Substitutions in a minibinder against an Acidobacteriota DUF2489 protein

The target is a DUF2489 domain-containing protein from an Acidobacteriota bacterium.

Target sequence: MNEEKRNSYLRKLVANARAIISYQVGLPVGCVKMNRLLYWLENEGEKLDFPVFGEYLETVREIPTGSERLECSRAALRRYDERLVPINIEYRERIIDACFEMVERFAAGEPD

Starting binder sequence: DLTIEEEFELLQSQFENKMEHIRKNIKKLKKLIKDKKDSYPPEEIKELKKLVVLARKAMKEETPKFPEEMEELEEEEEEEEEEEEEEEEEE

Folding the sequences together gives this model.
């Protein structure tokens, strides 16, 4: 375990959580980065229990959310958005709650 | 298979849900600032106050985002991987 790497990943995790909380990044983009940071932390021996990010990404896996949307017809995009809306409604509160927990736990170095 | 009216109602519901959640986040941020003002470093309190400002701005700029944000994430990811290589390997 490398403490400097762990601390760096935690700082990036908090920064990403802040971006999600303040709506500076959309849920798909924010959750991809969050899931990656959680994976890197686990590799450094810090296993954090925040499964919602992976669950969201698995649920939206088949829905284009990046540059591939530019290749879709308007009708296809409409159907994808119809599927995405209820998923985002279902997951947003859980994602935000996890982000607030991360900020509270890691931003000021508060002990457990 | 949605009518135009149903499609509009779905979009309106999503907008209202998003607005409600942004207001809830602002309230949580303000509560956190108040609760931790004396225990958090001043820099962290400033950061929390900045998040309140950003969240209120997001309420005013309620528009769909283009996929440029995914490309920006990919660029940031490359930078992080390069930094890890320079910091030496893990034990």
């Amino acid at each position: 375990m490398n403490e400097e790497k762990r601390n760096s990943y935690l700082r990036k995790l908090v920064a990403n959580a802040r971006a999600i909380i303040s709506y500076q990044v959309g849920l798909p983009v924010g959750c991809v980065k969050m899931n990656r940071l959680l994976y890197w932390l686990e590799n450094e021996g810090e296993k954090l229990d925040f499964p919602v990010f992976g669950e969201y990404l698995e649920t939206v896996r088949e829905i284009p959310t990046g540059s591939e949307r530019l290749e879709c017809s308007r009708a296809a995009l409409r159907r994808y958005d119809e599927r995405l809306v209820p998923i985002n409604i279902e997951y947003r509160e859980r994602i935000i709650d996890a982000c607030f927990e991360m900020v509270e736990r890691f931003a000021a170095g508060e002990p457990d | 298979d949605l009518t135009i009216e149903e499609e509009f109602e779905l979009l309106q519901s999503q907008f209202e849900n998003k607005m409600e959640h942004i207001r809830k986040n602002i309230k949580k941020l303000k509560k956190l600032i108040k609760d931790k003002k004396d225990s958090y470093p001043p820099e962290e309190i400033k950061e929390l106050k900045k998040l309140v400002v950003l969240a209120r701005k997001a309420m005013k700029e309620e528009t769909p985002k283009f996929p440029e944000e995914m490309e920006e994430l990919e660029e940031e990811e490359e930078e992080e991987e390069e930094e890890e290589e320079e910091e030496e390997e893990e034990e």

All structures and outcomes described here are computed predictions, and none has been checked by experiment.

The first mutant is N25M, in helix 1 of the binder. N25 has no assignable contacts, because the starting design cannot be placed reliably on the target. The mutant scores below the start. Its placement is also uncertain, so contacts offer no explanation, and the start remains the running best.

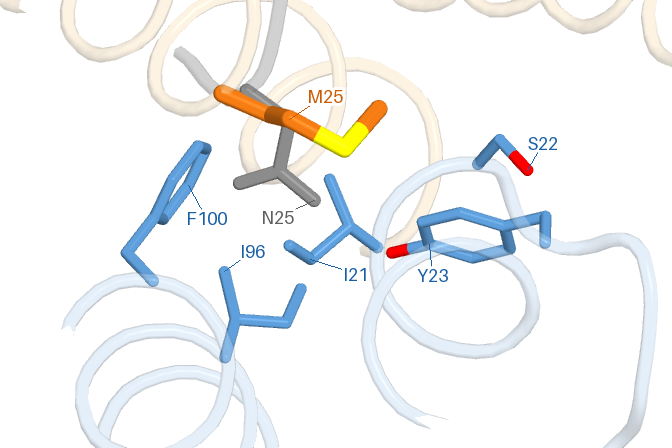
Binder substitution N25M, with the old side chain in gray, the new one in orange, and target residues I21, S22, Y23, I96 and F100 in blue. In every panel, a dashed line is a polar contact in that particular model; only those that persist from model to model count as bonds in the text.

E76D shortens an acidic side chain in binder helix 3, again with no known partner. It is predicted to be harmless but brings no gain, and is dropped. D76 makes no lasting contact with the target, which may be why length matters little here.

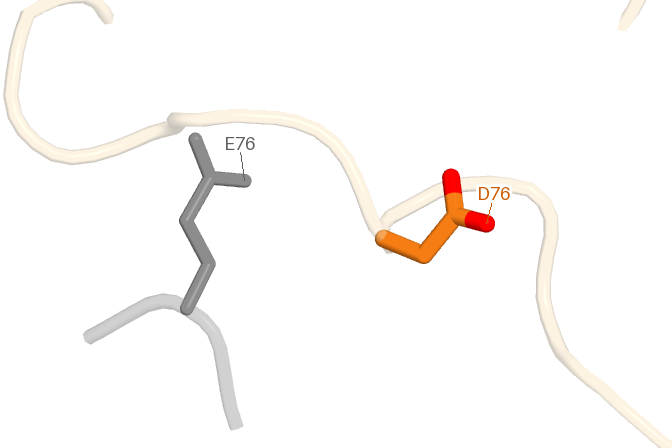
E76D, with the old binder overlaid on the new pose and no target residue near enough to draw.

In binder helix 2, E47Y replaces a glutamate of undetermined contacts with an aromatic residue. The mutant comes out behind the start in the prediction. It has no dependable binding mode, so the loss of charge cannot be separated from the added bulk.

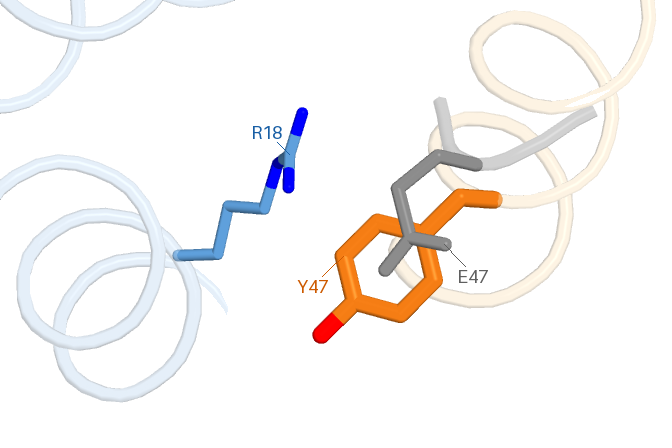
E47Y, shown with target R18.

L29F enlarges a hydrophobic residue in binder helix 1, whose partners are likewise unresolved. This substitution is predicted to be harmful. The complex stays ill defined, leaving the cause open.

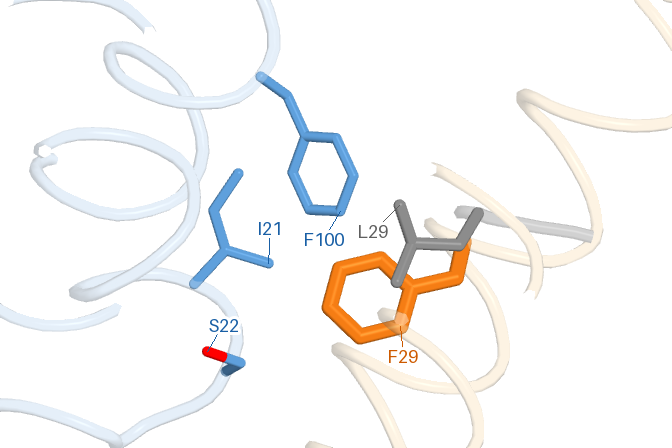
L29F, shown with target I21, S22 and F100.

N17Y puts a ring in place of a small helix 1 amide that has no established contacts. It scores level with the start and is not kept. Y17 rests against target I89, a reasonable hydrophobic pairing that apparently adds little.

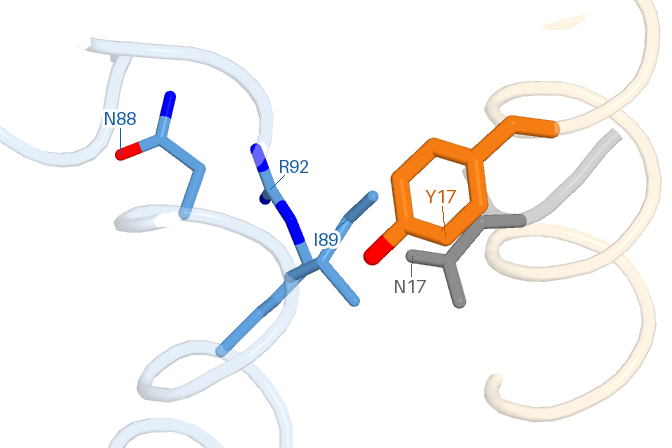
N17Y, shown with target N88, I89 and R92.

L54A trims a leucine in binder helix 2, also without a defined partner. The prediction is essentially unchanged, and leucine stays. The binder still finds no settled position, so this says little about the site.

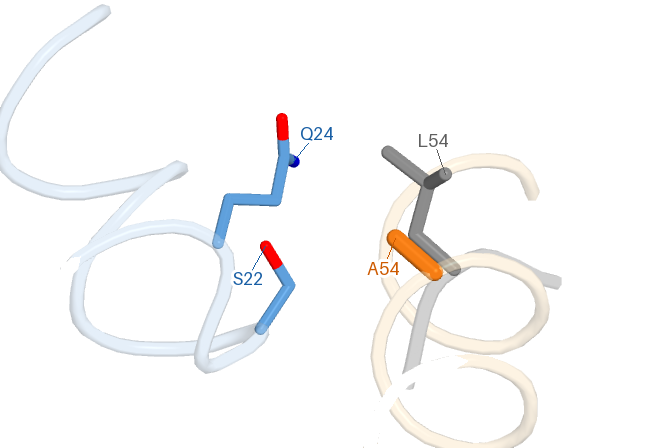
L54A, shown with target S22 and Q24.

Q14D exchanges a helix 1 glutamine, whose contacts are unknown, for a shorter, negatively charged residue. The mutant comes out far ahead of the start in the prediction and becomes the running best. D14 lies against target V85 and forms a salt bridge with target R92. A short acid facing this arginine plausibly helps set the position of the helix, though the bridge need not account for the whole gain.

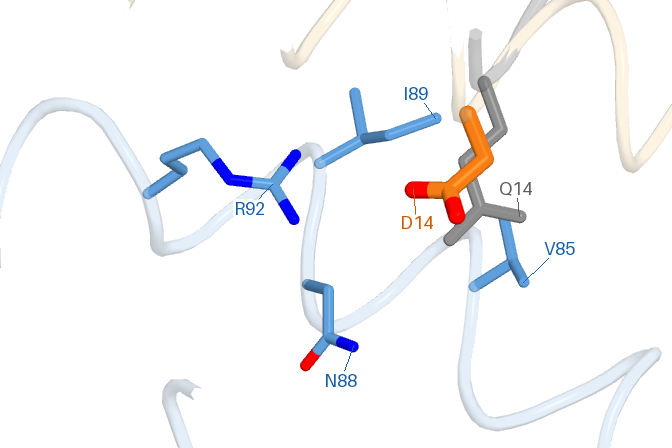
Q14D, shown with target V85, N88, I89 and R92.

On the Q14D background, E85A removes a charge from binder helix 3, where the glutamate has no consistent contact with the target. The effect is predicted to be neutral, and the substitution is left out. A85 has no partner either, suggesting that the position is outside the interface.

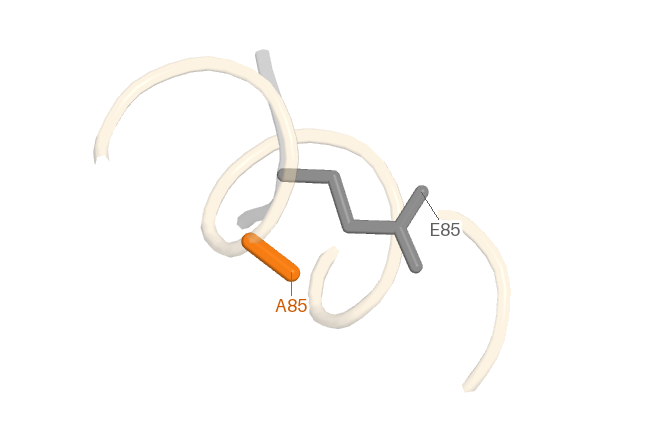
E85A, with the old binder overlaid on the new pose and no target residue within drawing range.

K18W places a bulky indole in binder helix 1, where the lysine lies against target Y23. It scores far below the running best. The binder loses its well-defined placement, perhaps because tryptophan does not fit where a slender, flexible lysine does.

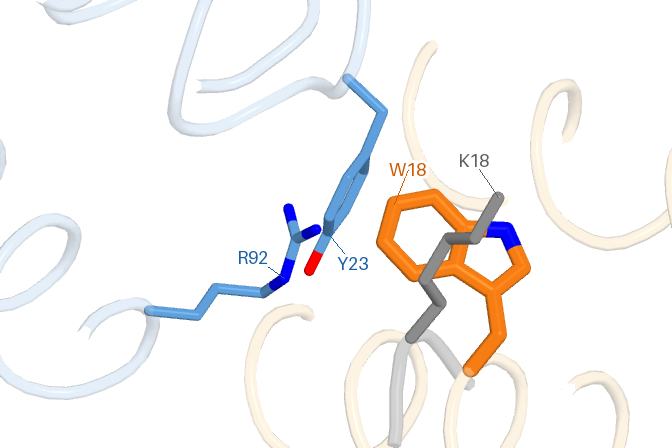
K18W, shown with target Y23 and R92.

D1E lengthens the binder's N-terminal residue, which only grazes target R79. The mutant scores about even with the running best and is not adopted. E1 has no persistent contact, binder E7 comes near the like-charged target E82, and binder D14 loses its salt bridge to target R92. That this costs so little suggests the bridge is not the only benefit of D14.

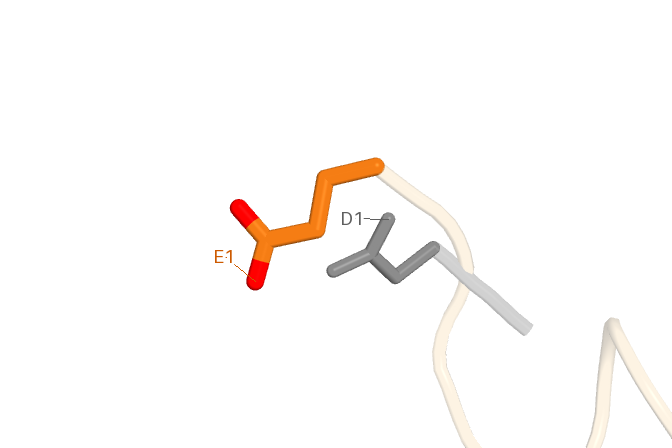
D1E, with the old binder overlaid on the new pose and no target residue close enough to show.

K18L swaps the binder lysine that touches target Y23 for a branched, uncharged side chain. It is predicted to be harmful, so K18 stays. L18 touches target Y23 and R92. Binder N25 gains packing and a hydrogen bond with target Y23 but leaves target I21, and binder H21 loses target I96. Those lost hydrophobic contacts may outweigh the new ones, and both replacements at position 18 are consistent with a need for lysine's flexibility or charge.

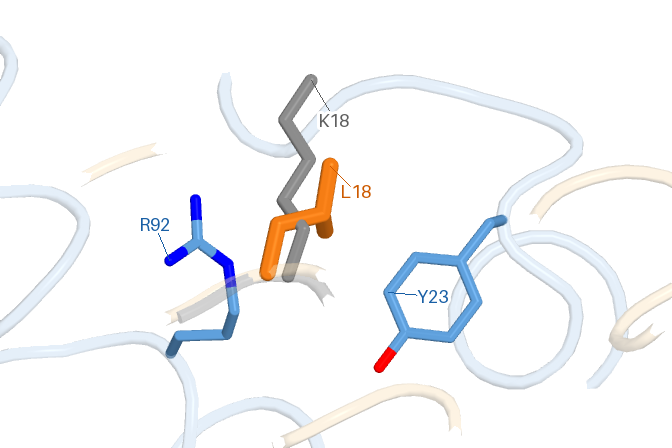
K18L, shown with target Y23 and R92.

Y40W enlarges an aromatic residue in a binder loop, where tyrosine contacts target A108. The mutant scores above the running best, which becomes Q14D/Y40W. W40 spreads across target V103, E104, A107 and A108, and the broader ring probably buries more of this largely nonpolar patch at a helix end. The gain comes even though binder D14 loses its salt bridge with target R92 and binder E7 approaches target E82.

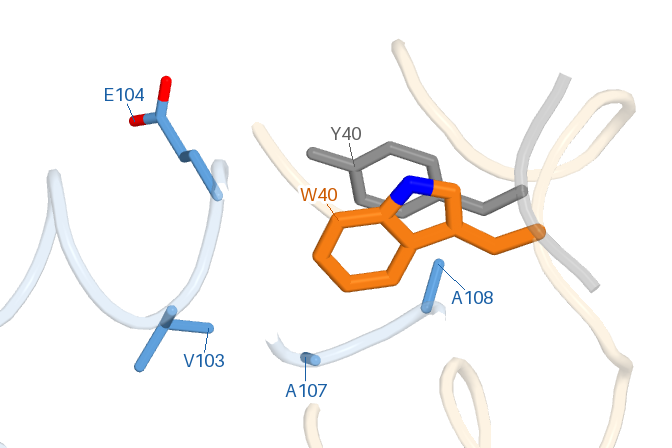
Y40W, shown with target V103, E104, A107 and A108.

L10I changes the branching of a binder helix 1 residue that sits against target E82 and V85. It is predicted to make no real difference, and leucine is retained. I10 touches the same residues, so either aliphatic shape seems to serve.

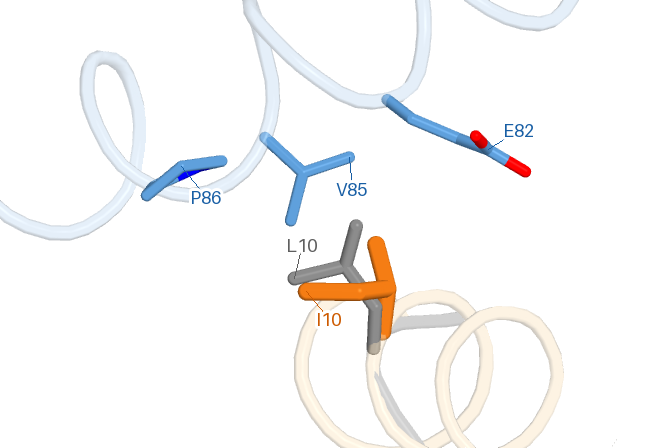
L10I, shown with target E82, V85 and P86.

H21Q replaces a binder helix 1 histidine that lies among target R92, E93 and I96. The substitution is predicted to be helpful, making Q14D/H21Q/Y40W the running best. Q21 keeps the same neighbours, and the differences appear elsewhere. Binder D14 regains its salt bridge with target R92, binder L10 reaches target P86, and binder K18 shifts its packing from target Y23 to R92, while binder L51 loses target S22. A flexible amide may let helix 1 seat better than the rigid ring does.

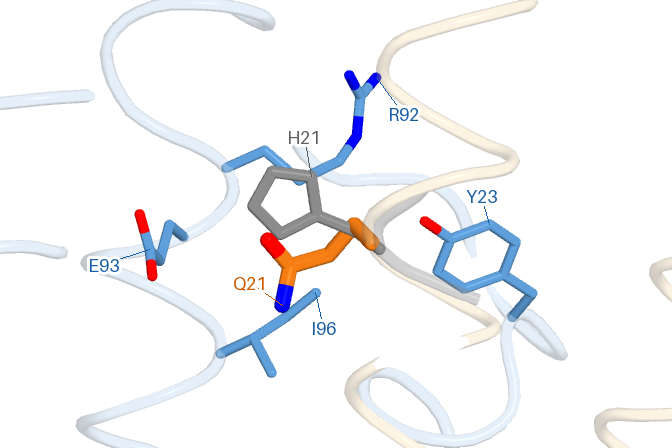
H21Q, shown with target Y23, R92, E93 and I96.

L10R introduces a positive charge where the binder leucine now touches target E82, V85 and P86. It comes out behind in the prediction and is discarded. R10 still meets E82 and V85, but it loses P86 and forms no salt bridge with E82. Binder E7 also stops packing against target R78, and a backbone hydrogen bond between binder I22 and target Y23 disappears. Since isoleucine is tolerated, the site appears to prefer a compact hydrophobic group despite the nearby acid.

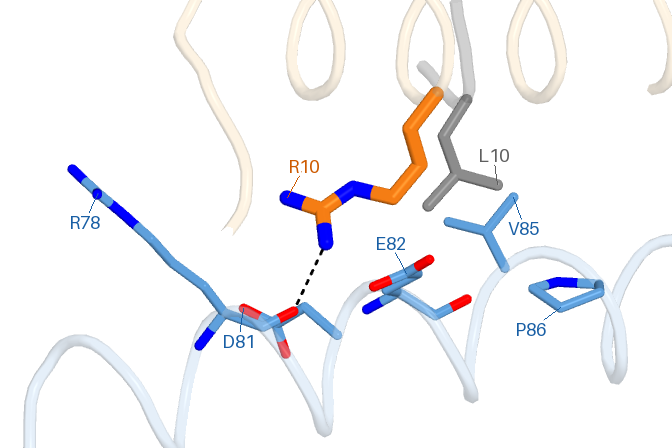
L10R, shown with target R78, D81, E82, V85 and P86.

L32M puts an unbranched side chain in binder helix 1, where leucine contacts target E104. The mutant scores on a par with the running best and is not carried forward. M32 leans on target F100 instead, while binder K36 picks up packing and a salt bridge with E104. The exchanged contacts seem to balance out.

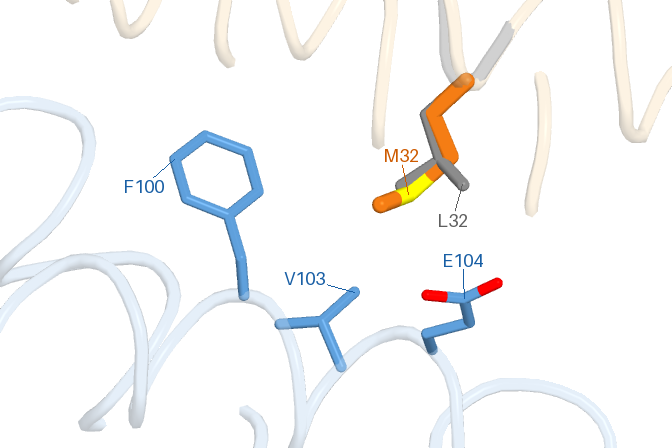
L32M, shown with target F100, V103 and E104.

The best design overall is Q14D/H21Q/Y40W, which scores far above the start and has a confidently predicted interface.

Its sequence: DLTIEEEFELLQSDFENKMEQIRKNIKKLKKLIKDKKDSWPPEEIKELKKLVVLARKAMKEETPKFPEEMEELEEEEEEEEEEEEEEEEEE

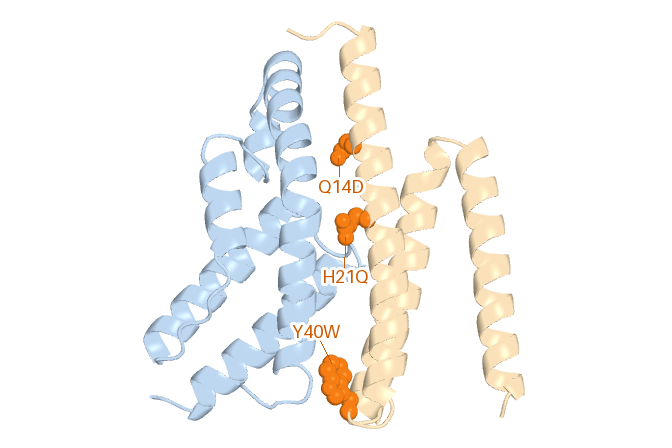
The whole final complex, with the target in pale blue, the binder in pale orange, and the side chains changed by Q14D/H21Q/Y40W as orange spheres.

The predictions favor a binder that lays helix 1 along the target's helical surface from R78 to E104. The largest gain comes from a short acid at binder position 14, next to target V85 and R92. Glutamine is preferred to histidine at position 21, against target R92, E93 and I96, and tryptophan to tyrosine at position 40, over the patch from target V103 to A108. Position 10 suits leucine or isoleucine near target V85, and position 18 does best with lysine among the residues tried, beside target Y23 and R92.

In the modelled complex, binder N25 hydrogen bonds to the backbone of target I21, binder L29 covers target I21 and F100, and binder E47 lies against target R18. The predictions favor keeping all three, although each is tested with only one replacement, in the poorly placed starting design. Binder E7, K24, K28 and E44 form modelled salt bridges with target R78, E93, D97 and R18, respectively, but no mutant probes their value.

The predictions argue against leucine and especially tryptophan at binder position 18, arginine at 10, methionine at 25, phenylalanine at 29 and tyrosine at 47. The substitutions tried at the binder's N terminus and in helix 3 leave predicted binding about where it is.